# Mutating a minibinder against a nucleotidyltransferase domain-containing protein

The target was a nucleotidyltransferase domain-containing protein, possibly a single domain of it.

Target sequence: MPDDILSTIKNTILDAASKKNVSIEKIILFGSRARGDYTHKSDWDVVIITTTPLKKPLFWDLYIEIKRELTKNKIPADIIIIPKSIFEKKKRVVGNVAYYANKEGKIIWRKSSKRSKDGLKKQKMTY

Starting binder: NDQKEYLKRNFKREIKEFIEFAKEAAKDISEGASVEEIEQYIKQFRQFYELLIDILKLIIEAQ

Structure prediction before any mutation:
Amino acid sequence: MPDDILSTIKNTILDAASKKNVSIEKIILFGSRARGDYTHKSDWDVVIITTTPLKKPLFWDLYIEIKRELTKNKIPADIIIIPKSIFEKKKRVVGNVAYYANKEGKIIWRKSSKRSKDGLKKQKMTY
Amino acid sequence: NDQKEYLKRNFKREIKEFIEFAKEAAKDISEGASVEEIEQYIKQFRQFYELLIDILKLIIEAQ
Repeated sequence: MPDDILSTIKNTILDAASKKNVSIEKIILFGSRARGDYTHKSDWDVVIITTTPLKKPLFWDLYIEIKRELTKNKIPADIIIIPKSIFEKKKRVVGNVAYYANKEGKIIWRKSSKRSKDGLKKQKMTY
Repeated sequence: NDQKEYLKRNFKREIKEFIEFAKEAAKDISEGASVEEIEQYIKQFRQFYELLIDILKLIIEAQ
């Protein structure tokens, strides 16, 4: 059940980020599983976009916890953690992981929009 | 088999990440890391080691 695996990946990431007070902007599946040309043996490739850059001690704490929990669940996905600023800068650079995540990725989770009425409603659609 | 090869690729990628982590730790220690920073590295090295061992156990189980 690929959807059960994606939910496990998503919840593992969100739980680890919450414990460490890391704000996640979005989580993107990319690679063969996003393109639809995968086999049951294909890797899970996931980009985690944080709202702000993480200092290195926090980056490694988050990375290691996510990888350990996914490995315990027998889903040793390849994860990449980058801040929104780097994602936006590199998403047009061919060869960069951000380019492929932006071009072919599927957003499996995104932070909710906070845009609401202040007497005037603006339409703000997520990706 | 294919599951075993997938886990071997995953282990190789995690070794690359471990090397980057270790380089950062070595740099910080050589530049005078505090007691708190070194204690953090001890915890992180232990946790990373456990991750690598868990992947190796999965490779064994895939035999």

All structures and binding effects described here were computed, and none was measured.

## Round 1

Mutating the binder from F to M at position 21 and E to Q at position 50 had a negative predicted effect. In helix 1, M21 still touched the target's W60, while in helix 2, Q50 lost the salt bridge to target R68. Binder N10 also let go of target P76. Losing the ring or the charge may have mattered.

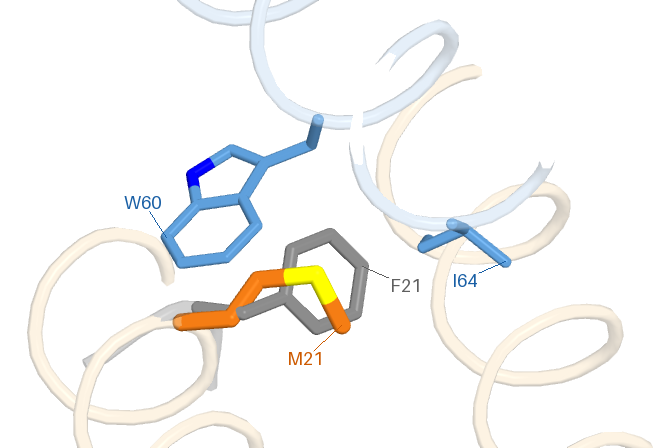
F to M at position 21 near target W60 and I64, with the old side chain gray, the new one orange and target residues blue. Dashes in these pictures mark polar contacts in a single prediction; a bond that most other predictions lack is treated as absent in the text.

## Round 2

With N to Y at position 10 and E to M at position 17, the design ranked higher and became the running best. Y10 traded a hydrogen bond to the target's P76 backbone for bonds to K67 and the A77 backbone, and lay against all these residues. M17 kept contact with target Y63 and added W60. Broader nonpolar contact plausibly outweighed the lost salt bridge between binder R9 and target D43.

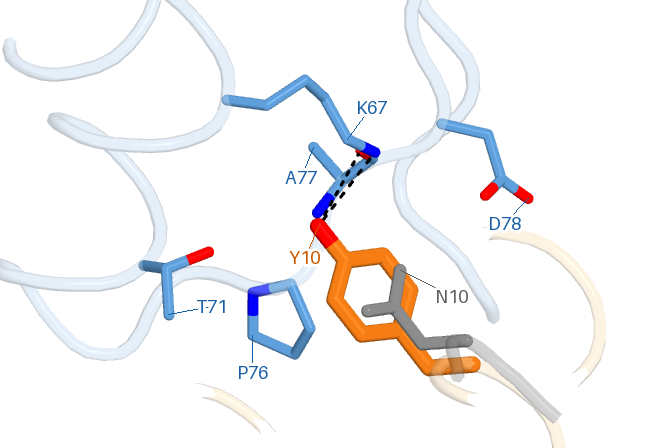
N to Y at position 10, with target K67, P76 and A77.

## Round 3

Y to L at position 10 and L to D at position 51 ranked lower than the running best. L10 lacked tyrosine's hydrogen bonds. D51 gained a salt bridge to target R68 and a hydrogen bond to T71, but these apparently did not repay the combined losses.

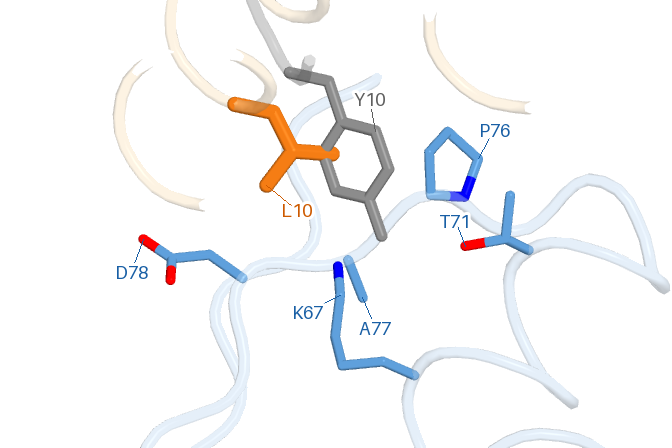
Y to L at position 10, beside target P76, A77 and D78.

## Round 4

For D to F at position 2 and Y to D at position 10, the predicted effect was negative. D2 had grazed target K41, whereas F2 reached K74. D10 formed a salt bridge with target K67 but left P76 and A77, suggesting that charge pairing could not replace tyrosine's reach.

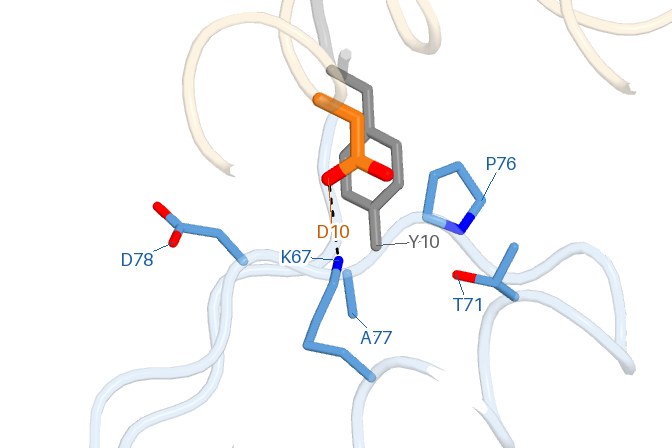
Y to D at position 10, near target K67, P76 and A77.

## Round 5

Q to E at position 47 and E to K at position 50 left the ranking about level, so neither was kept. E47 turned a faint contact with target R68 into a salt bridge, while K50 put a positive charge beside that arginine. The effects may have cancelled.

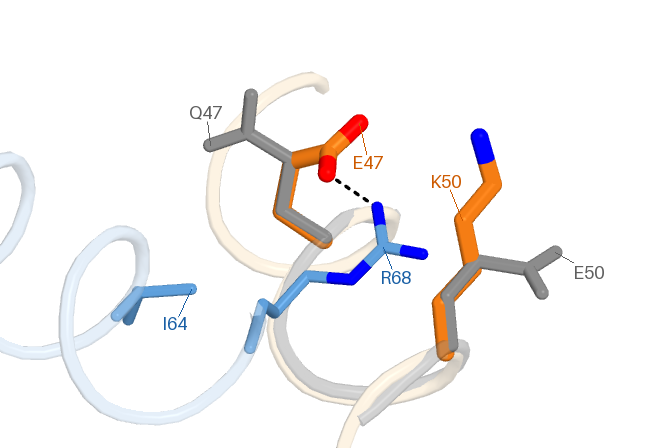
Q to E at position 47 and E to K at position 50, with target I64 and R68.

## Round 6

The design carrying F to V at position 48 and L to Y at position 58 ranked far lower. V48 retained target I64 but no longer reached W60, while Y58 leaned more fully on target T71 and K74. Binder Y10 and Q44 also lost hydrogen bonds to the target backbone. Removing a ring from the hydrophobic patch was a likely cause, though never tested alone.

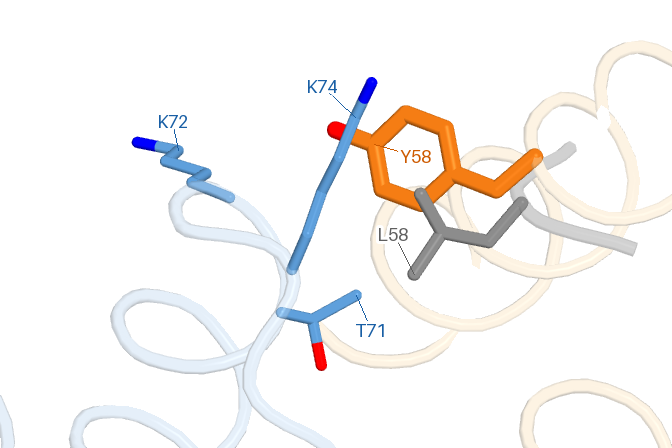
L to Y at position 58, alongside target T71, K72 and K74.

## Round 7

Y to F at position 6 and L to K at position 51 had a strongly negative predicted effect. Y6 had hydrogen-bonded to the target's P76 backbone, and L51 had rested against its K67, R68 and T71. The mutant could not be placed reliably, so its contacts were unknown. The missing hydroxyl or repulsion of the new lysine might have contributed.

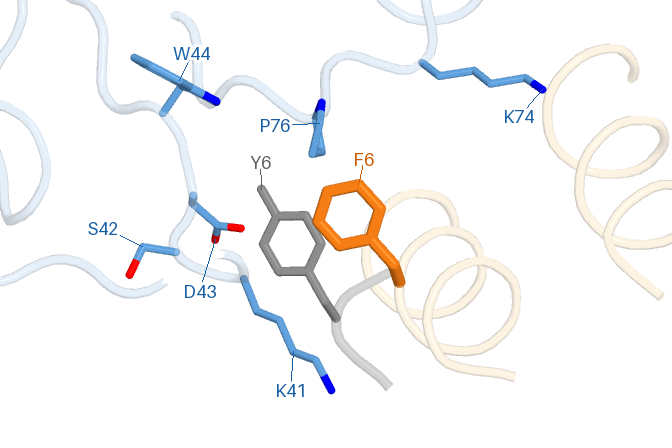
Y to F at position 6, with target D43 and P76.

## Round 8

After E to N at position 14 and E to A at position 61, the binder ranked lower. N14 replaced a salt bridge to target K67 with a hydrogen bond and lost Y63. A61 gave up the salt bridge to target K74. Acidic partners for these lysines therefore seemed useful.

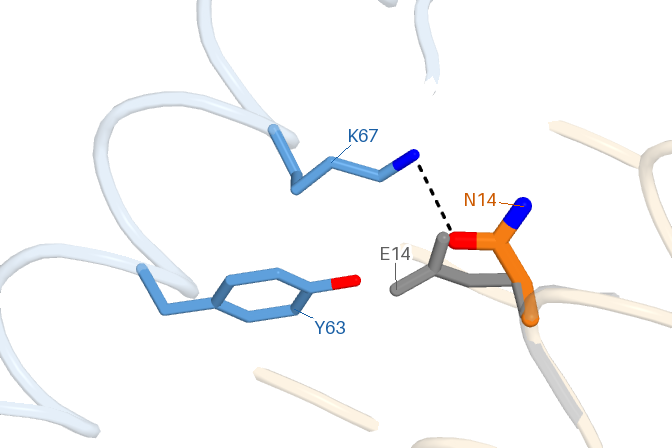
E to N at position 14, near target Y63 and K67.

## Round 9

E to D at position 24 and Q to N at position 44 had a positive predicted effect, and both entered the running best. D24 kept the hydrogen bond to target W60 and gained a salt bridge to K56. N44 retained the bond to the target's P57 backbone and, although it lost the bond to D61, settled against W60, D61 and I64. Binder E20, E37 and Q40 also gained contacts, so the shorter side chains perhaps allowed a closer fit.

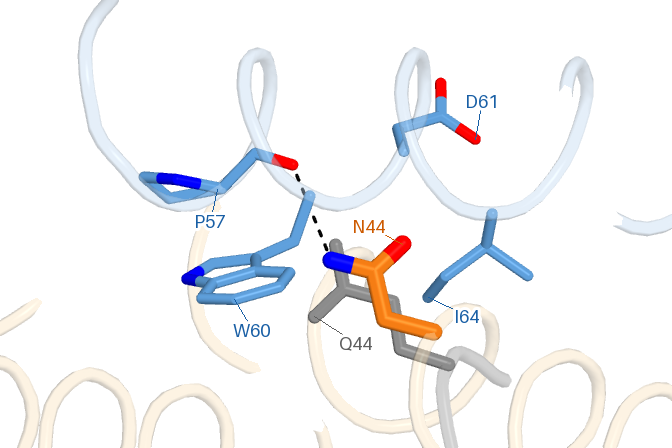
Q to N at position 44, among target P57, W60, D61 and I64.

## Round 10

Q to A at position 40 and L to F at position 51 ranked about the same, and the running best stayed. A40 lost the hydrogen bond to target D61. F51 covered target K67 and R68 as leucine had and added T71, possibly offsetting that loss.

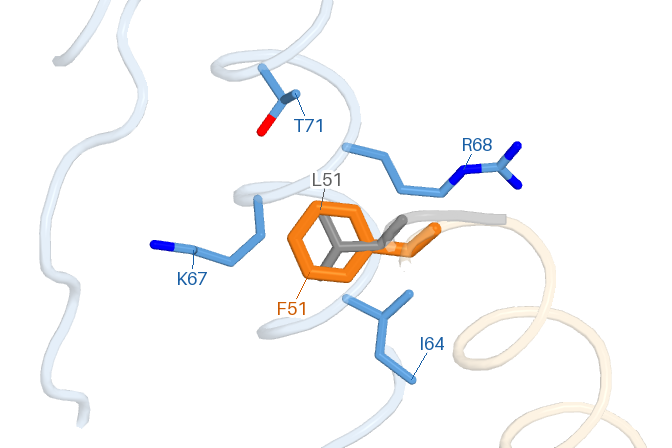
L to F at position 51, with target K67, R68 and T71.

## Round 11

The predicted effect of E to K at position 50 with L to F at position 51 was neutral, and neither was retained. K50 again sat near the positive target R68. F51's contact with target T71, or a new hydrogen bond from binder Q47 to R68, may have compensated.

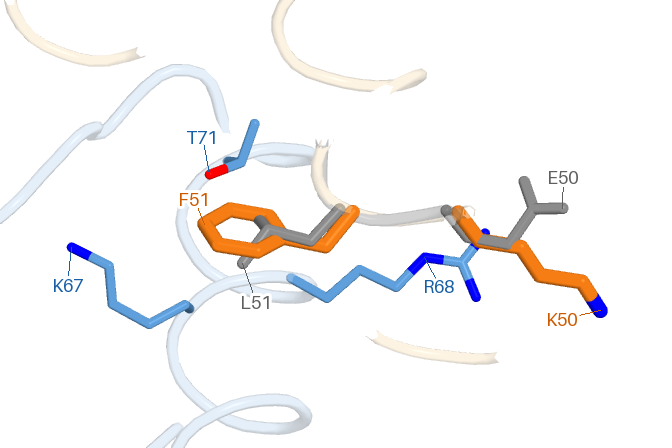
E to K at position 50 and L to F at position 51, near target K67, R68 and T71.

## Round 12

D to E at position 2 and K to E at position 27 hardly moved the ranking and were dropped. E2 preserved the contact with target K41. Position 27, previously without a lasting partner, formed a salt bridge to target K56. The contacts did not explain why this brought no gain.

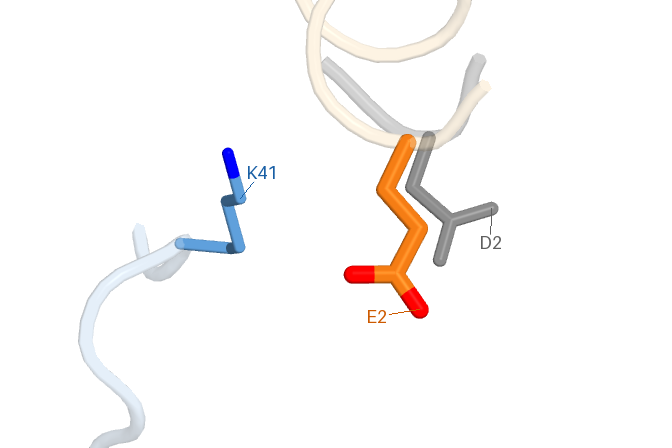
D to E at position 2, beside target K41.

## Round 13

With F to L at position 21 and E to T at position 37, the design roughly tied with the running best, which stood. L21 still met target W60, and T37 loosened the contact with target P57. A ring at position 21 thus appeared dispensable.

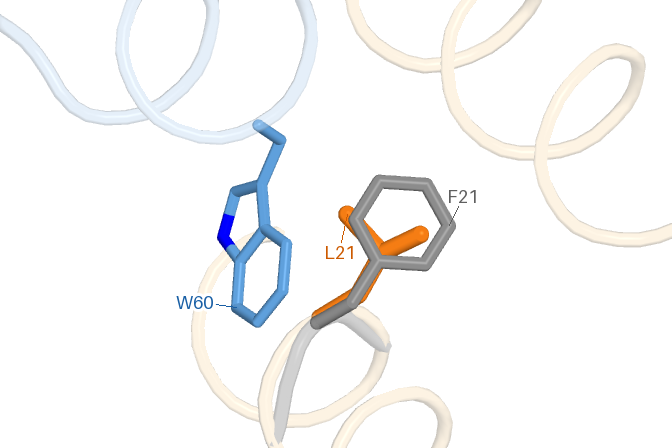
F to L at position 21, next to target W60.

## Round 14

Y to L at position 6 and L to P at position 51 ranked lower. L6 touched only target K41, giving up hydrogen bonds to D43 and the P76 backbone. P51 kept target R68 but lost K67, and proline may also have strained helix 2.

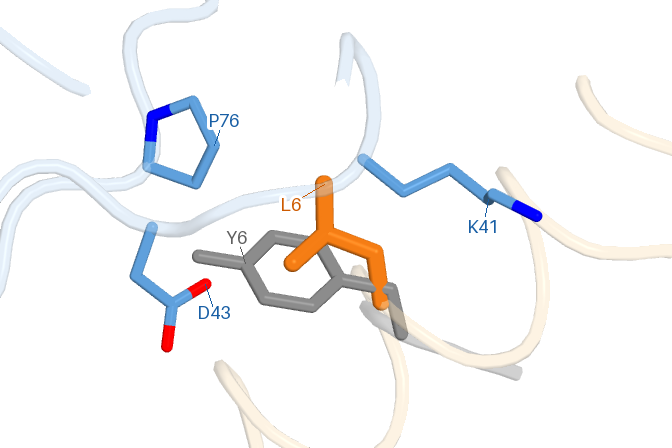
Y to L at position 6, with target K41, D43 and P76.

## Round 15

Y to Q at position 10 and L to Y at position 51 made little predicted difference and were not adopted. Q10 left target K67 and P76 for a hydrogen bond to T71, which Y51 also reached while keeping K67 and R68. Either new contact might have made up for the loss of Y10.

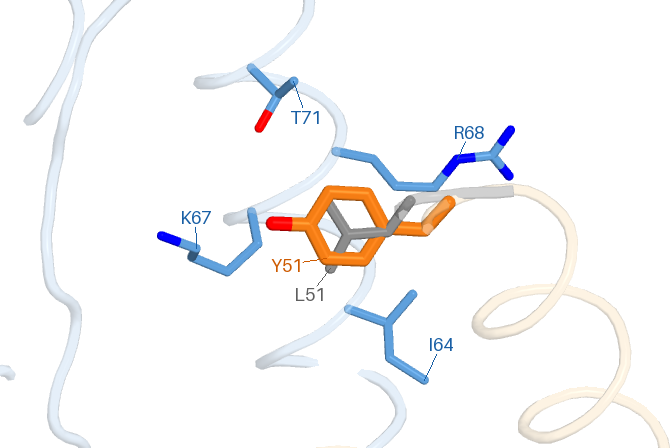
L to Y at position 51, beside target K67, R68 and T71.

## Round 16

For Q to R at position 40 and N to F at position 44, the predicted effect was negative. Despite its charge, R40 lost contact with target D61. F44 touched target W60 and I64 but could not hydrogen-bond to the P57 backbone. Binder M17 and E20 came away from W60, hinting that added bulk disturbed the fit.

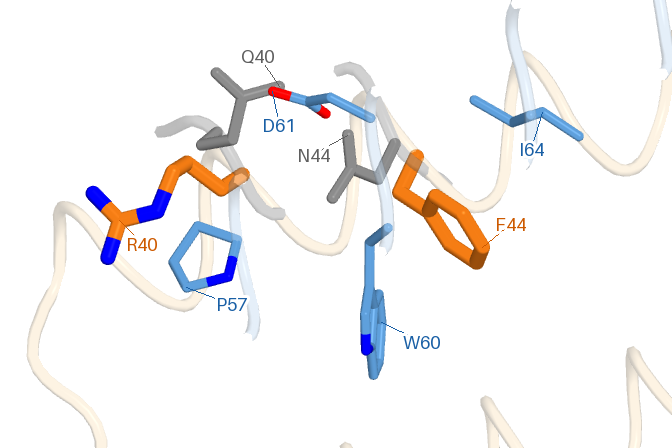
Q to R at position 40 and N to F at position 44, with target P57, W60, D61 and I64.

## What the predictions favored

The best design came from round 9 and ranked far higher than the start. It carried N to Y at position 10, E to M at position 17, E to D at position 24 and Q to N at position 44.

Final binder: NDQKEYLKRYFKREIKMFIEFAKDAAKDISEGASVEEIEQYIKNFRQFYELLIDILKLIIEAQ

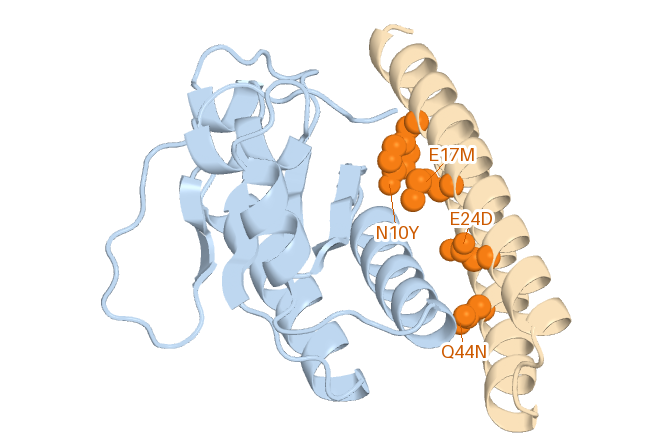
The final complex, with the target pale blue, the binder pale orange and the mutated side chains as orange spheres.

Because mutations came in pairs, preferences at single positions remained inferences. Over the target's W60, Y63 and I64, the predictions favored hydrophobic binder residues: M17, F48, and F or L at position 21. At that patch's edge they favored short polar ones, with D24 facing target K56 and N44 bonding to the target's P57 backbone.

Binder Y6 and Y10 offered rings and hydroxyls near the target's P76 loop, although Q10 was tolerated alongside Y51. Binder R13 and E14 supplied opposite charges for target D78 and K67, and L, F or Y at position 51 suited the nonpolar stems of target K67 and R68.

The predictions disfavored designs that replaced Y6, put L or D at position 10, shrank F48, added bulk at positions 40 and 44, removed the acids at positions 14 and 61, or placed a charge or proline at position 51. A new salt bridge was no guarantee of better predicted binding.